User: How does the starting nanobody sit on its target, a YopX family protein from Dorea longicatena?

Target: MDREILFKAKHEHVVVANKDLEGQWVEGLLWDEDYIYSKDLECEMLIDKNTICAYTGLHDKNGKRIWENDILMCHDNPKDLVKAVFGEFNVIEVESEEVIDSVIGWHYEVIPTDALSKCEPFCYSMPLTDTYIMLNEMEVIGNIFDDPELLEERDRKDERMEETERI

Starting nanobody: QVQLQESGGGLVQAGGSLRLSCAASGSIFSNDIMGWYRQAPGKEREFVAAIDFGGYTKYADSVKGRFTISRDNAKNTVYLQMNSLKPEDTAVYYCAVWDIFSDEPDYWGQGTQVTVSS

Predicted starting complex, target first:
Amino acid sequence: MDREILFKAKHEHVVVANKDLEGQWVEGLLWDEDYIYSKDLECEMLIDKNTICAYTGLHDKNGKRIWENDILMCHDNPKDLVKAVFGEFNVIEVESEEVIDSVIGWHYEVIPTDALSKCEPFCYSMPLTDTYIMLNEMEVIGNIFDDPELLEERDRKDERMEETERI
Amino acid sequence: QVQLQESGGGLVQAGGSLRLSCAASGSIFSNDIMGWYRQAPGKEREFVAAIDFGGYTKYADSVKGRFTISRDNAKNTVYLQMNSLKPEDTAVYYCAVWDIFSDEPDYWGQGTQVTVSS
């Protein structure tokens, strides 16, 4: 089993050799506190420390790598969004609504895109695993840095228009 | 510990139907995922279907549209309805349960033989 320890972050500073990469994501080994060593470019690249994302070790339904703070769409439903995070979370048993465990690890957090998404059966954080990725048909559609608009709750007017178009 | 008991296997003609059951006992949580794998002679064990407590399902491409997984949460029992059976479906079918933290099944049944005659 290959357990790569990888990071990505936005390139913040332009040097002559890297001018075309300004503001783009670079992947590699975290070097010092504000550089990433890129194997593809064979150099150290200054990065914005606030954009550092760790690799989860997991792939979405399409085989795309999942990074910290990626936004994942579930079930081909653009209103059913989650965010990949690392940290402490409570696992709540669905039937009893009781906390059954409290762990530190990779998990997903439900993004409240509308009032209905807050009430779905998966309103609780769950461990981010290959099995849950498979069952929820998770697909990376963005991240919190490039796609901050995906974090915003939409109003009910958009839901009314969508329902009308189904007819 | 979780104990899994399969039933419903047997011999059936091609085009026929069969329903497998798997009852789980022991320390099972509603969040745990239940499912089925199968193993044909000389082949690797392969995923067939899985279902969570909320009813979301996943199927292997080879069985989509023919097999239906369902779950009775009150009985901690998972079912596999197998329709339009083909000789290629002949295998030992294993019930499986994933702990909520696991990438692979943690618990397996002893298996039930399904044989589809041409």

Reply: Its CDR1 hydrogen-bonds through S30 and N31 to the target's I92–V94 strand. CDR2 rests against the target's H75, V94, F122 and M134, while CDR3 spans from a patch around the target's V91 to the D130–N136 helix. Numbering is sequential along each chain. Every structure and binding outcome here is computed, with nothing measured.

User: What do S30R and K58R do to the nanobody?

Reply: They are predicted to impair binding. Originally, S30 hydrogen-bonds to the target's E93 and the backbone of V94 and E95, while K58 lies against the target's M134. The mutant has no reliable pose, so the cause is unclear.

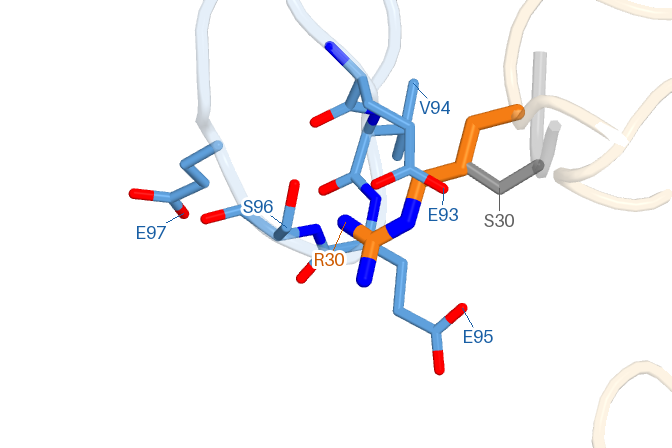
S30R laid onto the earlier pose near target E93–E97, with the old side chain gray, the new one orange and target residues blue. In every panel, a dashed line is a polar contact in that particular model; only those that persist from model to model count as bonds in the text.

User: And S30H with A50Y?

Reply: Predicted binding is impaired, and the placement is uncertain. Histidine may not reproduce serine's hydrogen bonds, or tyrosine may crowd the spot where CDR2's A50 grazes the target's M134 and L135.

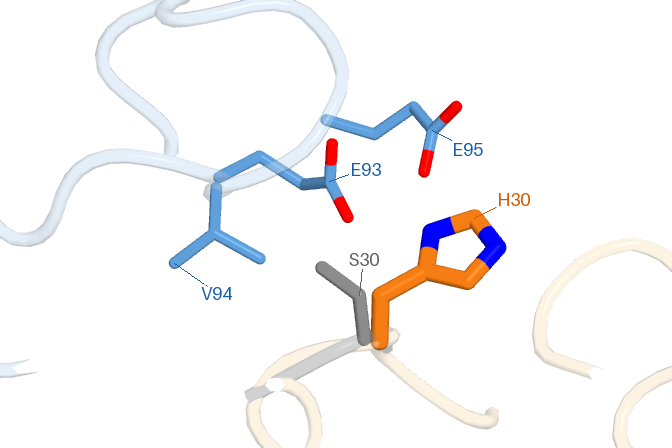
S30H beside target E93, V94 and E95.

User: How about S30G with F53M?

Reply: This pair is predicted to impair binding. Glycine removes the serine hydroxyl, and methionine replaces a CDR2 ring lying on the target's V94. Either could matter, but no dependable pose emerges.

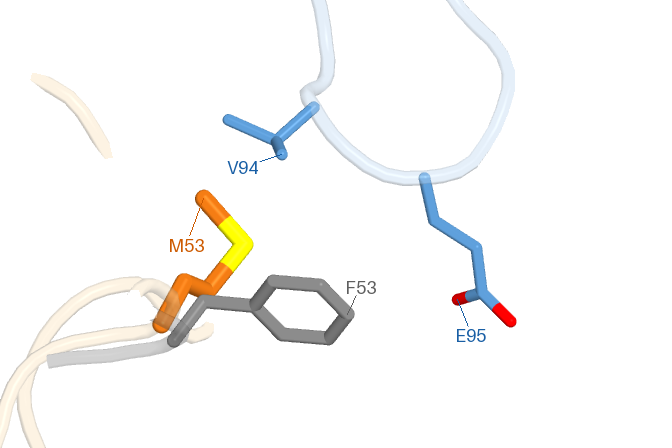
F53M laid onto the earlier pose near target V94 and E95.

User: What follows from F29I, N31R and I100L?

Reply: Impaired binding is the prediction. In the baseline, F29 touches the target's I100, N31 hydrogen-bonds to the target's I92 and V94 backbone, and the binder's own I100 meets the target's V91 and M126. The new contacts are unresolved, leaving no single swap to blame.

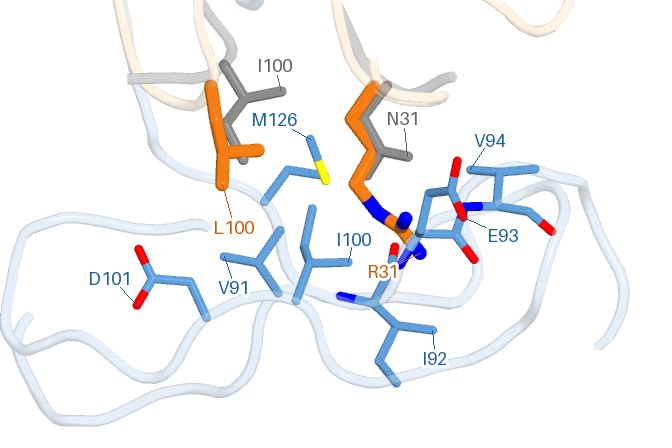
N31R and I100L laid onto the earlier pose near target V91–V94 and M126.

User: What about Y56S and K58H in CDR2?

Reply: They are predicted to improve binding and become the baseline. Y56 lies against the target's H75 and F122, whereas S56 hydrogen-bonds to H75. H58 keeps lysine's contact with the target's M134 and adds L135, so its compact ring may suit this helix. The binder's S102 gains a backbone hydrogen bond to the target's T131, though binder F29 and I100 each lose a contact.

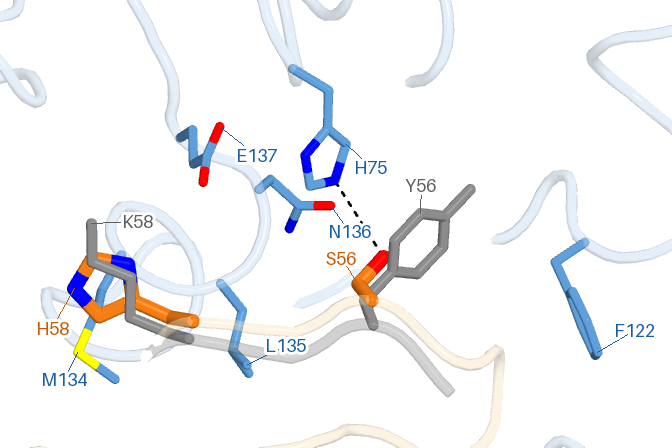
Y56S and K58H near target H75, F122, M134 and L135.

User: What if S56Y and H58K come with D103Y?

Reply: Binding is predicted to be greatly impaired, with no trustworthy pose. The two reversions presumably surrender the CDR2 gains. D103Y removes a CDR3 negative charge near the target's D130, but also the aspartate that hydrogen-bonds to its backbone.

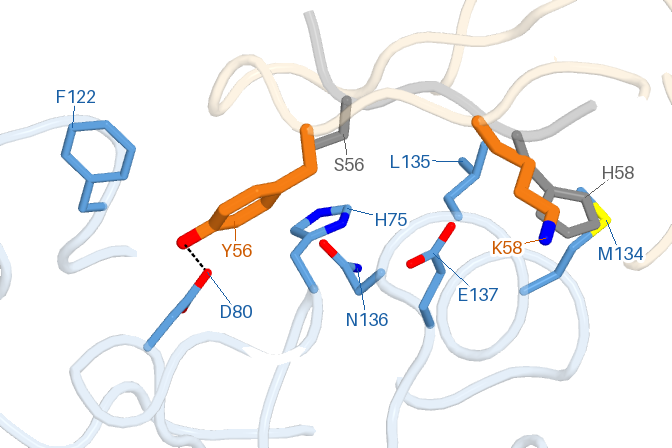
S56Y and H58K near target H75, F122, M134 and L135.

User: How do F53L, S56L and F101Y fare?

Reply: They are predicted to impair binding severely. Leucine cannot make S56's hydrogen bond, F53 loses its ring against the target's V94 and E95, and F101 gains a hydroxyl near the target's nonpolar V91, V103 and P127. Without a settled pose, these remain possible causes.

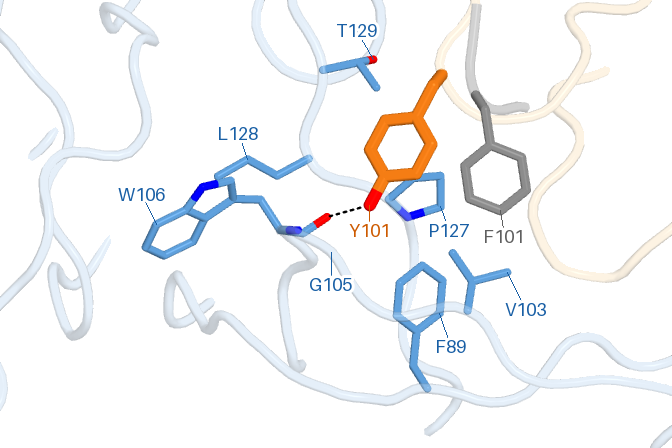
F101Y near target F89, V103 and P127.

User: And S56V with D103F?

Reply: The prediction is sharply impaired binding, with the placement in doubt. Both side chains become nonpolar, which plausibly costs the hydrogen bonds to the target's H75 and D130 backbone.

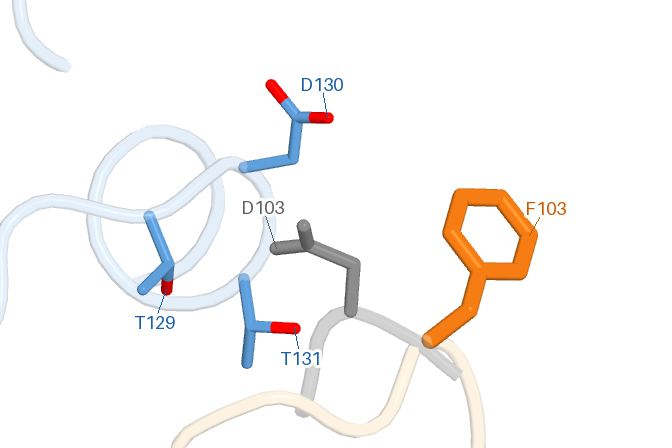
D103F beside target T129, D130 and T131.

User: What do A50Y and G54F do?

Reply: They are predicted to impair binding greatly. A50 only brushes the target's M134 and L135, and G54 its F122. Large rings might fill such gaps, but may crowd CDR2 here; no clear pose is available to tell.

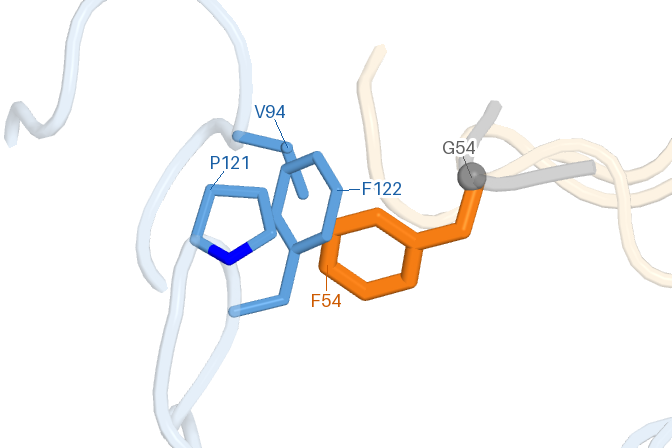
G54F laid onto the earlier pose near target V94, P121 and F122.

User: How about I33F with S102G?

Reply: Predicted binding is heavily impaired, and the mutant cannot be placed reliably. I33 nestles against the target's T131, Y132 and L135, where phenylalanine may be too bulky. Glycine could also loosen CDR3, where S102's backbone bonds to the target's T131.

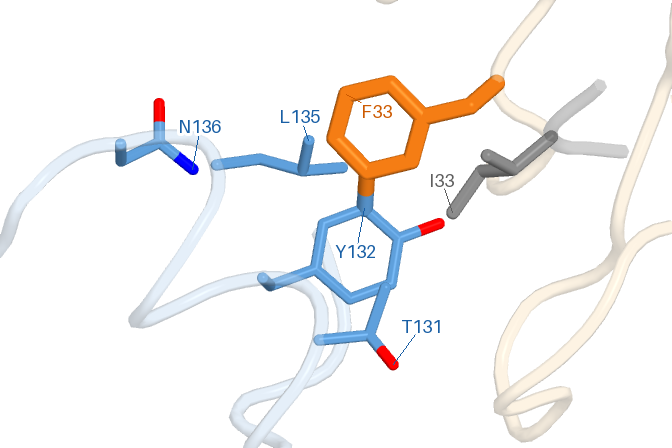
I33F against target T131, Y132, L135 and N136.

User: What happens with N31I and I100P?

Reply: The pair is predicted to improve binding and is carried forward. The pose shifts. I31 gives up asparagine's hydrogen bonds to the target's I92 and V94 for nonpolar contact with V91 and P127, keeping its backbone bond to Y132. P100 leaves the target's V91, stays on P127, reaches Y132 and makes a backbone hydrogen bond to T129.

The binder's S30 loses its bonds to the target's E93 and V94, but binder I28 now pairs backbones with V94, and F29 reaches the target's V91. Better covering of this hydrophobic patch may explain the gain.

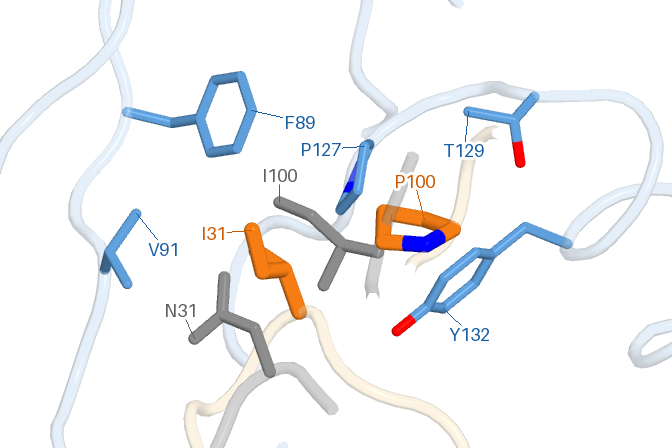
N31I and I100P near target V91, P127, T129 and Y132, with the old binder laid onto the new pose.

User: And S27R with S102Q?

Reply: Predicted binding is about the same, so the baseline stays. Like serine, R27 merely skims the target's E93, now also grazing its I100. Q102 loses the backbone bond to the target's T131, while binder F101 gains contact with the target's P127, perhaps compensating.

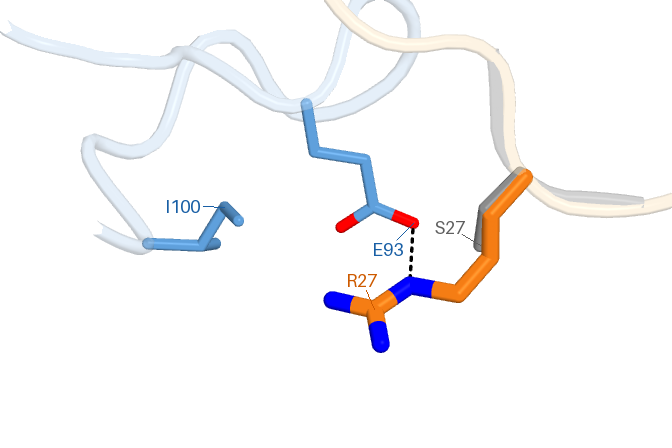
S27R near target E93 and I100.

User: What about S27N with D103Y?

Reply: They are predicted to leave binding essentially unchanged, and neither is kept. N27 hardly meets the target's E93, and binder I33 loses the target's L135. Y103 just grazes the target's M1 and D130. D103 has no stable contact in this baseline, which may explain why tyrosine is tolerated here.

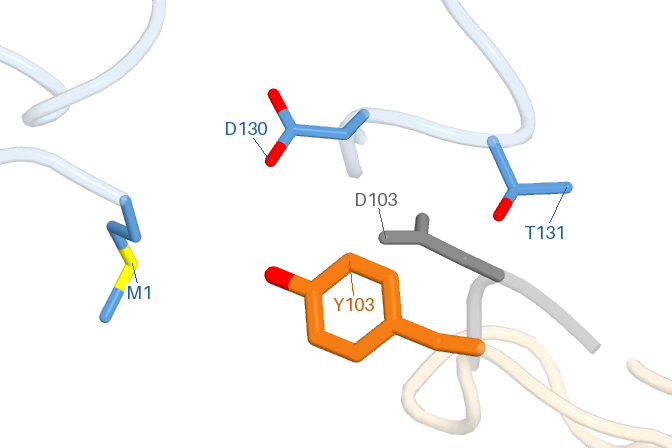
D103Y near target M1, D130 and T131.

User: What do S30R, D32N and T57S do?

Reply: Together they are predicted to improve binding, giving a new baseline. R30 retains the backbone pairing with the target's I92 and reaches Y124, lying against it and hydrogen-bonding to it. The shifted pose may accommodate arginine, unlike the earlier S30R mutant, though the accompanying swaps differ too.

N32, like aspartate, scarcely touches the target's Y132, and S57 loses a backbone bond to the target's H75. Among other rearrangements, binder D52 gains a hydrogen bond to the target's N136, while binder I28 and N73 lose packing on its V94.

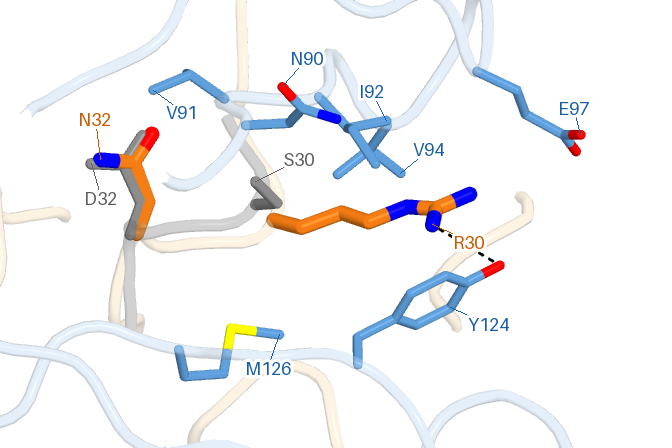
S30R and D32N near target I92, V94, Y124 and M126.

User: And F29L with S102T?

Reply: Binding is predicted to improve, and both are kept. L29 holds phenylalanine's contacts with the target's V91, E93 and I100, dropping I92. Neither serine nor threonine at 102 makes a lasting contact. Binder D103 gains a hydrogen bond to the target's T129 and D52 meets its L135, while P100 and F101 lose some contacts. These trades don't clearly explain the gain.

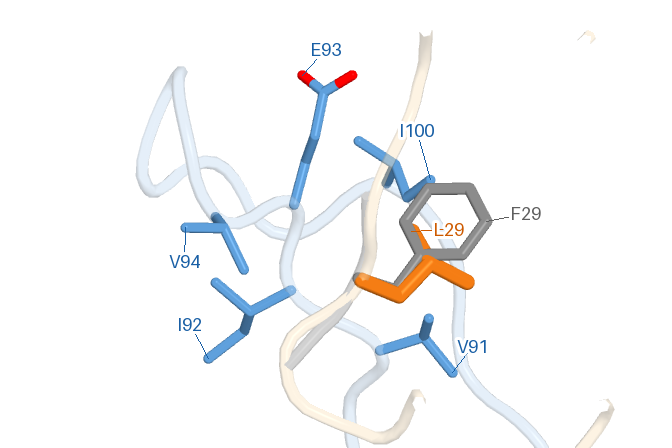
F29L near target V91, I92, E93 and I100.

User: Which design is best overall?

Reply: That mutant, carrying F29L, S30R, N31I, D32N, Y56S, T57S, K58H, I100P and S102T. Its interface is confidently modelled, and its predicted binding is greatly improved over the start.

Final nanobody: QVQLQESGGGLVQAGGSLRLSCAASGSILRINIMGWYRQAPGKEREFVAAIDFGGSSHYADSVKGRFTISRDNAKNTVYLQMNSLKPEDTAVYYCAVWDPFTDEPDYWGQGTQVTVSS

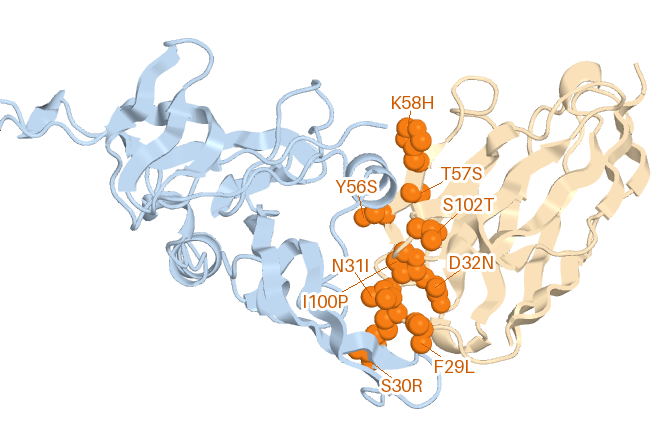
The final complex, with the target pale blue, the binder pale orange and side chains that differ from the start as orange spheres.

User: What does this target want from a binder?

Reply: The predictions favor a CDR1 that pairs backbones with the target's I92 and V94, with aliphatic L29 and I31 over its V91 and R30 reaching its Y124. Binder F53, P100 and F101 supply nonpolar contact with the target's V94, P127 and V103, respectively.

On the target's helix, they favor the binder's hydrophobic I33 and W98, compact H58, and small polar D52 and S56 bonding to N136, with S56 also bonding to the target's H75. Binder D103 bonds to the target's T129 and T131, though it appears replaceable in one baseline.

They disfavor mutants with large rings at binder positions 33, 50 or 54, or with leucine, valine or tyrosine replacing S56. Since swaps always come in groups, these preferences are inferences, and they may change with the pose.